Student: One arginine catches my eye at this site: it is the only positively charged target residue in the patch, and it sits on a helix within reach of the same binder loop as a glutamate. The target is the actinomycete minimal PKS acyl carrier protein, which carries the growing chain during polyketide synthesis. Its sequence is: MNTTMTIDELREILVACAGGGDDEDGLRGDISDVTFEELGYDSLALIETAARLRLDHDVVVPDEEIAQLRTPRDLLDRINSQIGV
The binder is an antibody Fv, and its starting heavy and light chains are: VH: EVQLQQSGAELARPGASVKLSCKASGYTFTKHNMQWVKQRPGQGLEWIGAINPETGKTRYIQNFKGKATLTADKSSSTAYMQLSSLASEDSAVYYCARVEYRGDEAMLAYWGQGTSVTVSS VL: DIVMTQSPASLSMAIGEKVTIRCITSTDIESKLNWYQQKPGEPPKLLISEGSIRKPGVPSRFSSSGYGTDFVFTIENMLSEDVADYYCLQTYNYPWTFGGGTKLEIK

Predicted starting complex, target first:
């Protein structure tokens, strides 16, 4: 079992939380340092992402914390601090 | 500054149990998994397992299932490892260590000072 | 479990010589290999992460390269303070596994 999530795996989760595959084109390329605001993700979309992480990956990121994360890199680092256990 | 302060040396008889502690400071305890590593005298390093302090979930290498029990206390920012049914092969230094992540890379960057456990007849 | 074969098990080198330590993995672990130094009575110290990235404060005479299954750790111009045990660790998959270690001594 891989120890960590990759940026590509996180992309797939973010696409699912944005409501469909058509938005996948907006998340193509290196999104690691693009802000969630620039990617079109508001606090509510990030809270939905937190819920999916909890349900599907057993990773707990509190709503107040995930809403303050700025980039996919920040979120990935936070996910990986607890994934795989 | 991340610091991991481990409990003092333990002397135990065969068949007893000991509970080792690892108090974390300098970071938010519940946001990072805690790892445990064994080193017998004159031997190499052996990964025991990890705990997610937020959820209490654990993972162990097969050899330590039933031997080690990892727990965490959020209110005191302290991780614990209980070793049961102690035998001579359990005499070792035990380390706690916290992972630093960079993207999808993990590394044991922060280590406690180690706790010596001696099992004597 | 990923088997880590570290060689040599011990090595005696003169000051100023080049030290080479190798870690071979049983499966492809990409770059997810770390190198540790351990001196007597101390915990392991992380020197190099991600197969090649030196941690802050680690002298430039320490380096590592490799990807996949074959990794090499090098000390250029050995100094007396480099006497220690050295370990590789893979963090690609659980359970995490260490190499068997290399005891480095002064000749």
């Amino acid at each position: 079992m891989n120890t960590t999530m990759t940026i590509d795996e996180l992309r797939e989760i973010l696409v699912a939380c944005a409501g469909g595959g058509d938005d996948e084109d907006g998340l193509r390329g290196d999104i690691s340092d693009v802000t969630f605001e620039e990617l079109g993700y508001d606090s509510l979309a990030l809270i939905e992402t937190a819920a999916r992480l909890r349900l599907d990956h057993d990773v707990v990121v509190p709503d107040e914390e995930i809403a303050q994360l700025r980039t996919p890199r920040d979120l990935l680092d936070r996910i990986n601090s607890q994934i795989g256990v | 500054e991340v610091q991991l302060q481990q409990s003092g040396a333990e002397l135990a008889r065969p068949g007893a149990s000991v509970k080792l502690s690892c108090k974390a400071s300098g970071y938010t305890f519940t946001k990072h998994n805690m790892q445990w590593v064994k080193q017998r005298p004159g031997q190499g390093l052996e990964w025991i397992g990890a705990i997610n302090p937020e959820t209490g979930k654990t993972r162990y290498i097969q050899n330590f299932k039933g031997k080690a029990t990892l727990t965490a206390d959020k209110s005191s920012s302290t991780a614990y490892m209980q070793l049961s049914s102690l035998a001579s092969e359990d005499s070792a230094v035990y380390y706690c260590a916290r992972v630093e992540y960079r993207g999808d890379e993990a590394m044991l960057a922060y280590w406690g000072q180690g706790t010596s456990v001696t099992v004597s007849s | 479990d990923i088997v880590m074969t570290q060689s040599p098990a011990s090595l005696s080198m003169a000051i100023g010589e080049k030290v080479t330590i190798r870690c071979i993995t049983s499966t492809d672990i990409e770059s997810k290999l770390n190198w540790y130094q351990q001196k007597p009575g101390e915990p392991p110290k992380l020197l190099i992460s991600e197969g090649s990235i030196r941690k802050p404060g680690v002298p430039s005479r320490f380096s590592s390269s490799g990807y996949g299954t074959d990794f090499v750790f090098t000390i250029e111009n050995m100094l007396s303070e480099d006497v220690a045990d050295y370990y590789c660790l893979q963090t690609y998959n659980y359970p995490w596994t260490f190499g068997g270690g290399t005891k480095l001594e002064i000749k």

Tutor: That arginine is R78, and the glutamate is E65. Around them lie the target's N-terminal residues, a loop with D58, V60 and P62, and the C-terminal stretch from N80 to V85. The structures and binding effects we discuss are all computed by a model, not measured, so whether any of these antibodies really binds is unknown. I number each chain sequentially, and write H: for heavy and L: for light.

Student: Start with L:Y94R, in CDR-L3. In the starting design, Y94 packs against the target's T3 and G84, and its backbone hydrogen-bonds with the backbone of M1. Is the mutation favourable or unfavourable for binding?

Tutor: Unfavourable, by the prediction, so the starting design remains the current lead. The model can't place R94 with confidence, so there are no new contacts to read. One plausible reason is that a long, charged chain is a poor substitute for an aromatic ring beside T3 and G84.

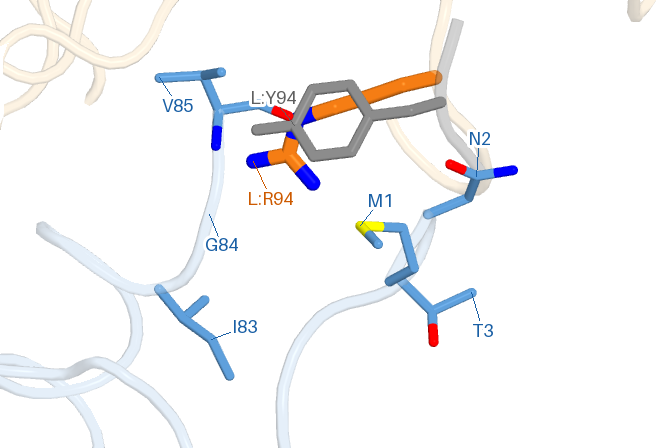
Close-up of L:Y94R with target residues T3 and G84 nearby; the old side chain is gray, the new one orange and the target's residues blue. Here and below, any dashes link polar atoms that lie close in one sampled model; the discussion ignores those that don't recur across predictions.

Student: Next is H:A106L, in CDR-H3. A106 makes only marginal contact with the target's T3 and T4. Is this variant predicted to be worse at binding than the current lead?

Tutor: No, it's predicted to be far better, and it becomes the current lead. L106 now rests against the target's I83. Leucine is larger than alanine and just as nonpolar, which probably lets it cover a greasy residue that alanine left alone. Other contacts shift too: H:T55 meets V60, while H:K57 moves from packing on D58 to packing on V85.

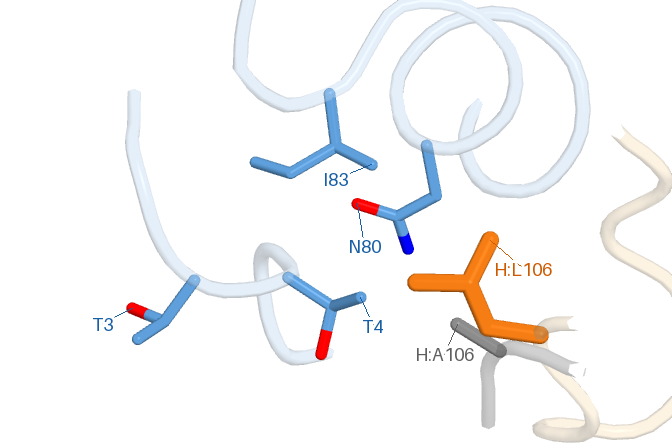
Close-up of H:A106L with target residues T3, T4 and I83.

Student: Now H:R59H, in CDR-H2. The arginine side chain hydrogen-bonds to N2 and to the backbone of G84. Does the mutation strengthen or weaken the predicted complex?

Tutor: It weakens it, and by a large margin in the prediction, so R59 stays. H59 has no reliably modelled position. Histidine is shorter than arginine and mostly uncharged, so it likely can't make both of those hydrogen bonds.

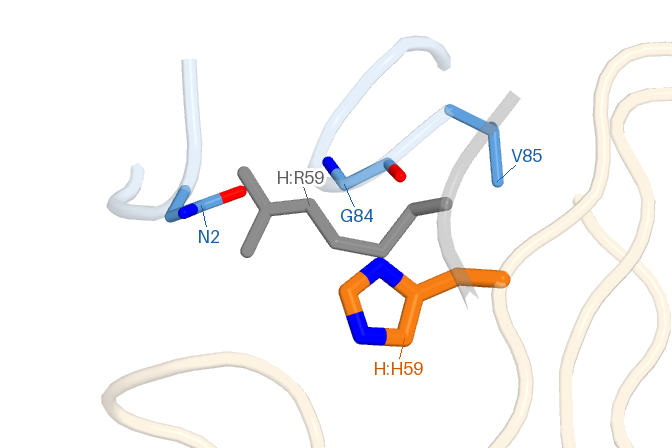
Close-up of H:R59H with target residues N2 and G84.

Student: Then a double variant, H:K57V/L:Y94I. K57, in CDR-H2, forms a salt bridge with D58 and packs on V85. L:Y94 now lies against G84. After both mutations, how well is this binder expected to bind?

Tutor: Probably less well than before. V57 keeps its contact with V85 but has no charge to pair with D58. I94 touches N2 and G84, and L:W96 picks up I83, yet H:R59 loses its hydrogen bond to the G84 backbone. The missing salt bridge may matter, but with two mutations made together, we can't say which one is responsible.

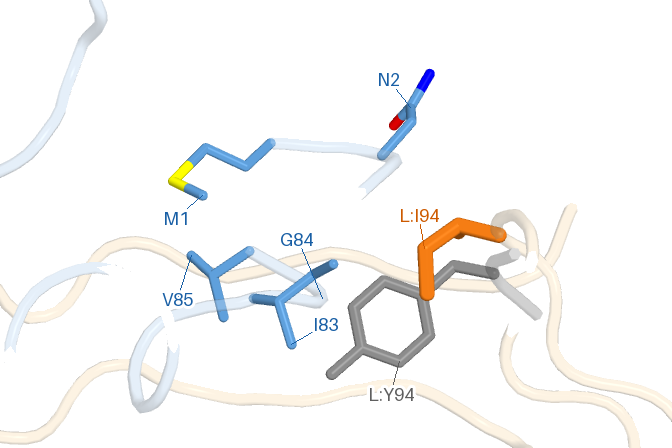
Close-up of L:Y94I with target residues N2, I83 and G84.

Student: H:N33L, in CDR-H1, is the next one. The N33 side chain hydrogen-bonds to the backbone of Q82 and I83, and it packs on Q82 and V85. Favourable or unfavourable, in the prediction?

Tutor: Strongly unfavourable. The model gives L33 no dependable placement. Leucine can't form hydrogen bonds through its side chain, so the backbone of Q82 and I83 would probably be left without those partners. The current lead keeps N33.

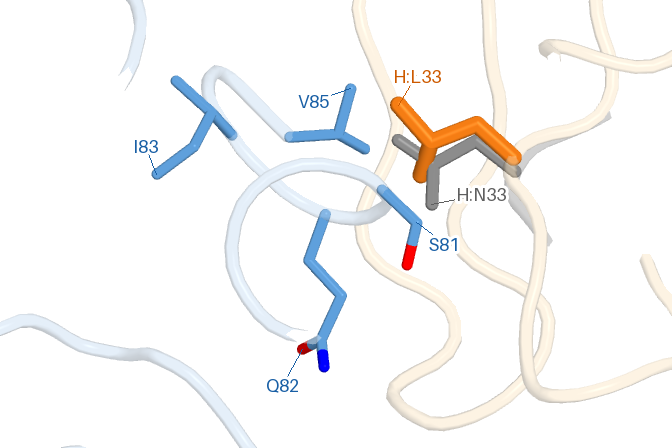
Close-up of H:N33L with target residues Q82, I83 and V85.

Student: H:K57M changes position 57 by itself. The lysine still pairs with D58 and packs on V85. Is the variant predicted to be worse at binding than the current lead?

Tutor: Yes, worse. M57 still packs on V85, but the salt bridge with D58 is gone. This mutation stands alone, so it's a cleaner comparison than the double variant: methionine is long and flexible but uncharged, and the lost charge pairing is the likely cost.

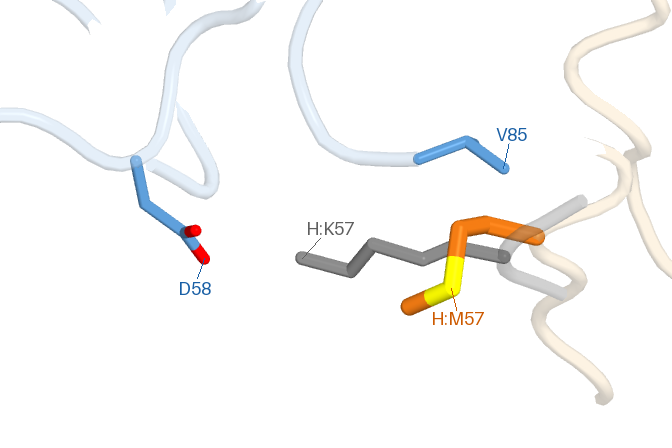
Close-up of H:K57M with target residues D58 and V85.

Student: Here's another pair, H:K31P/H:E54D. K31, in CDR-H1, forms a salt bridge with E65, packs on E65 and R78, and hydrogen-bonds to S81 through its backbone. E54, in CDR-H2, packs on P62. Do these mutations strengthen or weaken the predicted complex?

Tutor: They weaken it greatly, according to the model. Neither P31 nor D54 is placed with any certainty. Proline has neither lysine's charge nor its long chain, and aspartate is shorter than glutamate, so either change could contribute. The pair doesn't let us divide the blame.

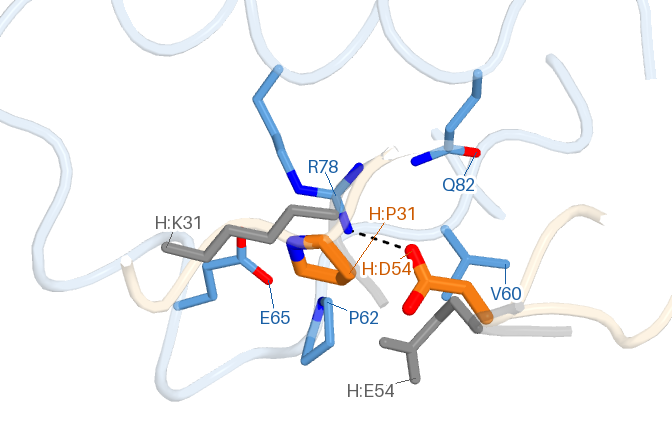
Close-up of H:K31P/H:E54D with target residues P62, E65 and R78.

Student: What about H:Y101L, in CDR-H3? Y101 packs on T4, D77 and N80, and it hydrogen-bonds to N80. How well is the binder expected to bind afterwards?

Tutor: Probably less well than before. L101 still packs on D77 and N80, but it loses T4 and the hydrogen bond. Leucine has neither the ring nor the hydroxyl of tyrosine, which suits a patch this polar less well. Y101 therefore stays in the current lead.

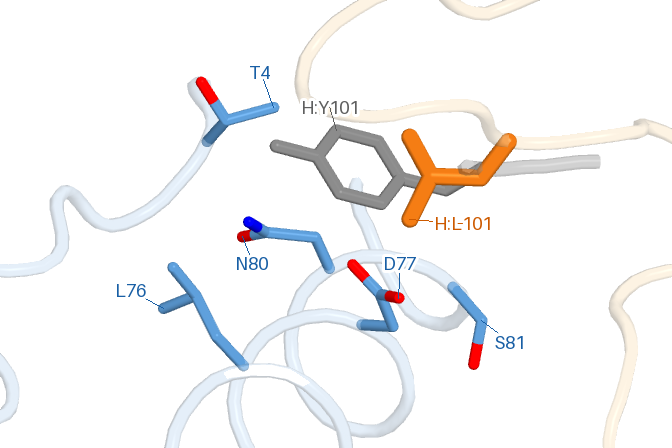
Close-up of H:Y101L with target residues T4, D77 and N80.

Student: Back to CDR-L3, with L:N93T/L:Y94D. N93 only grazes N2, and Y94 packs on G84. Is the pair favourable or unfavourable for predicted binding?

Tutor: Unfavourable. T93 makes slight contact with N2 and T3, and D94 makes slight contact with N2 and G84. H:K57 also loses its packing on V85. Replacing the broad tyrosine ring with a small acid may explain part of this, though the two mutations can't be separated here.

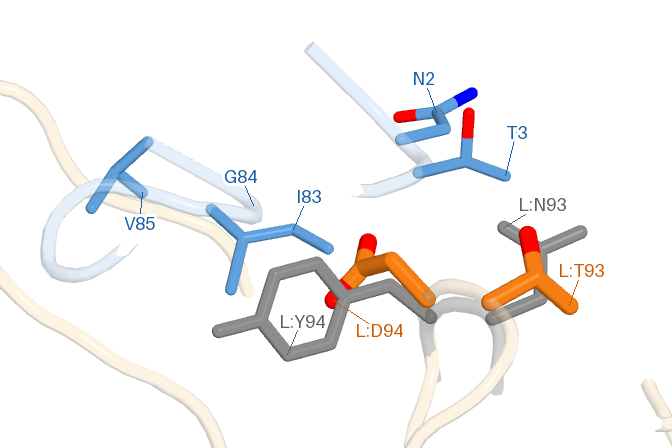
Close-up of L:N93T/L:Y94D with target residues N2, T3 and G84.

Student: Now H:K31Y/H:T55K. K31 still has its salt bridge with E65, its packing on E65 and R78, and its backbone hydrogen bond to S81. T55, in CDR-H2, packs on V60. Is this variant predicted to be worse at binding than the current lead?

Tutor: No, it's predicted to be better, and it becomes the current lead. Y31 gives up the salt bridge and the hydrogen bond but still packs on E65 and R78. K55 keeps V60, forms a salt bridge with D58 and hydrogen-bonds to the backbone of D58 and V85. The added charge pairing is a likely help, but we have neither mutation alone, so the credit is shared.

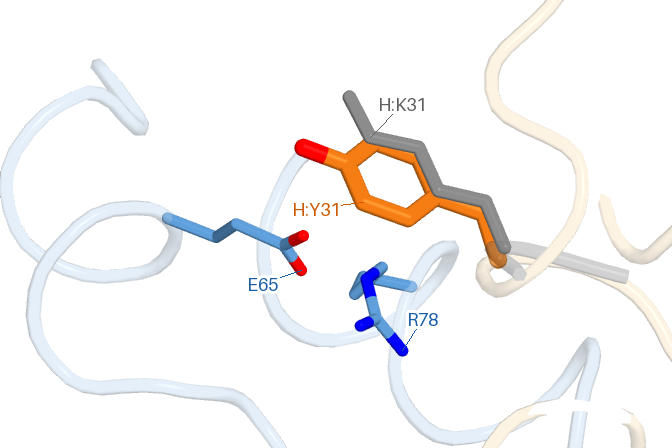
Close-up of H:K31Y with target residues E65 and R78.

Student: So H:N33L can be retried on this new background. N33 hydrogen-bonds to the backbone of Q82 and I83 through its side chain, pairs with S81 backbone to backbone, and packs on Q82 and V85. Does the mutation strengthen or weaken the complex this time?

Tutor: It weakens it again in the prediction, though less drastically than before. This time L33 is placed, and it packs on Q82 and V85, but its hydrogen bonds are gone. H:K57 also loses its salt bridge with D58. The same inference holds: leucine can fill the space but can't satisfy the polar backbone.

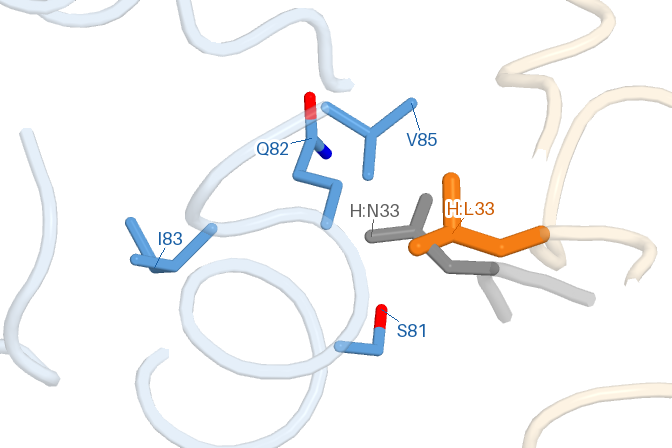
Close-up of H:N33L on the newer background with target residues Q82, I83 and V85.

Student: And L:N93W? In the current lead, N93 packs on N2. How well is the binder expected to bind with tryptophan there?

Tutor: Probably about as well as before, so the current lead doesn't change. W93 trades the N2 contact for marginal ones with M1 and T3. Despite its size, the new side chain finds little to cover, which fits a neutral result.

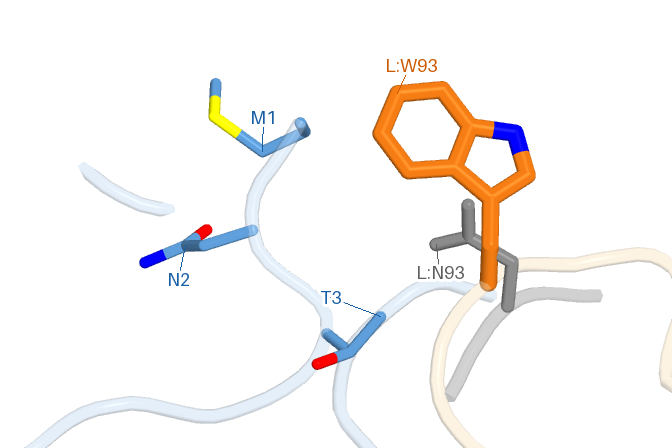
Close-up of L:N93W with target residues M1, N2 and T3.

Student: Next, H:V99L, in CDR-H3. V99 packs on S81. Favourable or unfavourable, in the prediction?

Tutor: Favourable, and this variant becomes the current lead. L99 still packs on S81. Nearby, H:L106 packs on I83, and the L:Y94 side chain hydrogen-bonds to the I83 backbone. The slightly larger leucine may support that arrangement, though its own contact hardly changes.

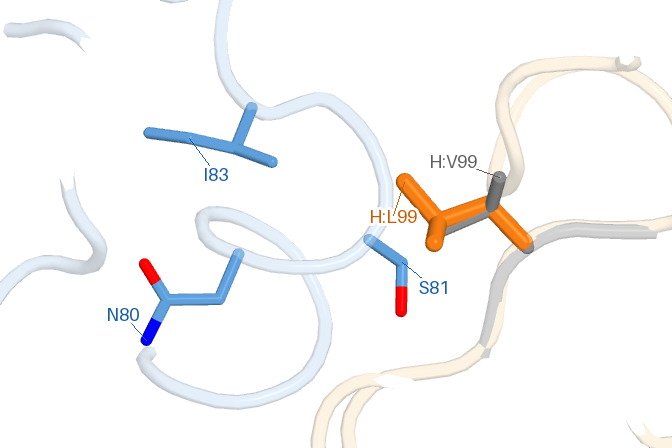
Close-up of H:V99L with target residues S81 and I83.

Student: H:Y101D goes back to the tyrosine. Y101 packs on T4, D77 and N80, and its backbone hydrogen-bonds to S81. Is this variant predicted to be worse than the current lead?

Tutor: Yes, far worse. The model can't settle D101 into a trustworthy position. Aspartate lacks the ring, and its negative charge would be unwelcome near D77, so both size and charge plausibly count against it.

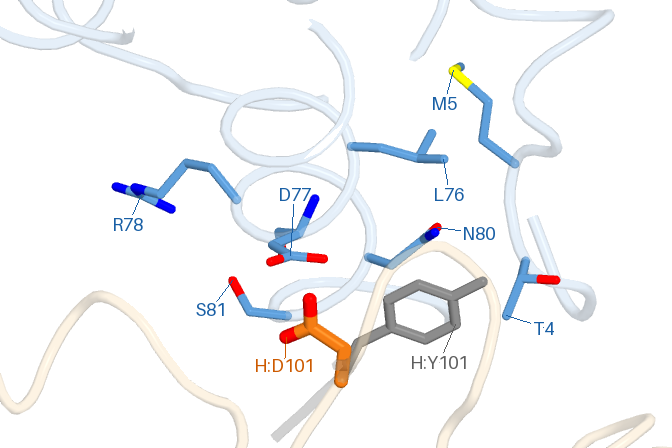
Close-up of H:Y101D with target residues T4, D77, N80 and S81.

Student: Then H:L99F. L99 packs on S81. Does phenylalanine strengthen or weaken the predicted complex?

Tutor: It weakens it by a large margin. F99 packs on both S81 and I83, but H:L106 loses its contact with I83. The bulkier ring probably takes the place that L106 had occupied, so a new contact for one residue comes at a neighbour's expense.

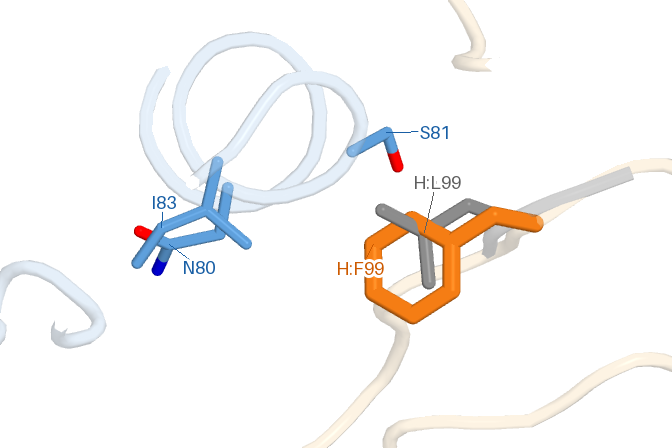
Close-up of H:L99F with target residues S81 and I83.

Student: Which design comes out on top overall?

Tutor: The one with H:K31Y, H:T55K, H:V99L and H:A106L. It's predicted to bind far better than the starting design, and the light chain is unchanged. Its sequences are: VH: EVQLQQSGAELARPGASVKLSCKASGYTFTYHNMQWVKQRPGQGLEWIGAINPEKGKTRYIQNFKGKATLTADKSSSTAYMQLSSLASEDSAVYYCARLEYRGDELMLAYWGQGTSVTVSS VL: DIVMTQSPASLSMAIGEKVTIRCITSTDIESKLNWYQQKPGEPPKLLISEGSIRKPGVPSRFSSSGYGTDFVFTIENMLSEDVADYYCLQTYNYPWTFGGGTKLEIK

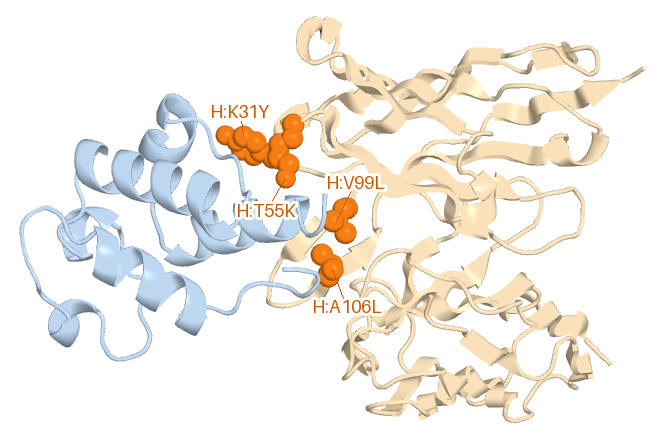
The whole final complex, with the target in pale blue, the binder in pale orange and the side chains that differ from the start as orange spheres.

Student: So what does this target want from a binder?

Tutor: The predictions favor polar side chains where the target offers its backbone. H:N33 serves Q82 and I83, and leucine does worse there on both backgrounds. H:R59 reaches N2 and G84, and histidine is a poor replacement.

D58 wants positive charge. H:K57 provides it, and methionine alone costs predicted binding. H:K55 adds a second lysine, although its benefit was only seen together with H:K31Y. At position 31, tyrosine can cover E65 and R78, with that same doubt, and proline did badly alongside H:E54D.

I83 wants a nonpolar partner of the right size. H:L106 fills that role, and H:99 favors leucine over both valine and phenylalanine, so avoid crowding that corner.

Keep tyrosine at H:101, against T4, D77 and N80; leucine is worse and aspartate much worse. Keep it at L:94 beside G84 too. Arginine fails there by itself, while isoleucine and aspartate were tried only in losing pairs. L:93 matters less: even tryptophan leaves the prediction about level.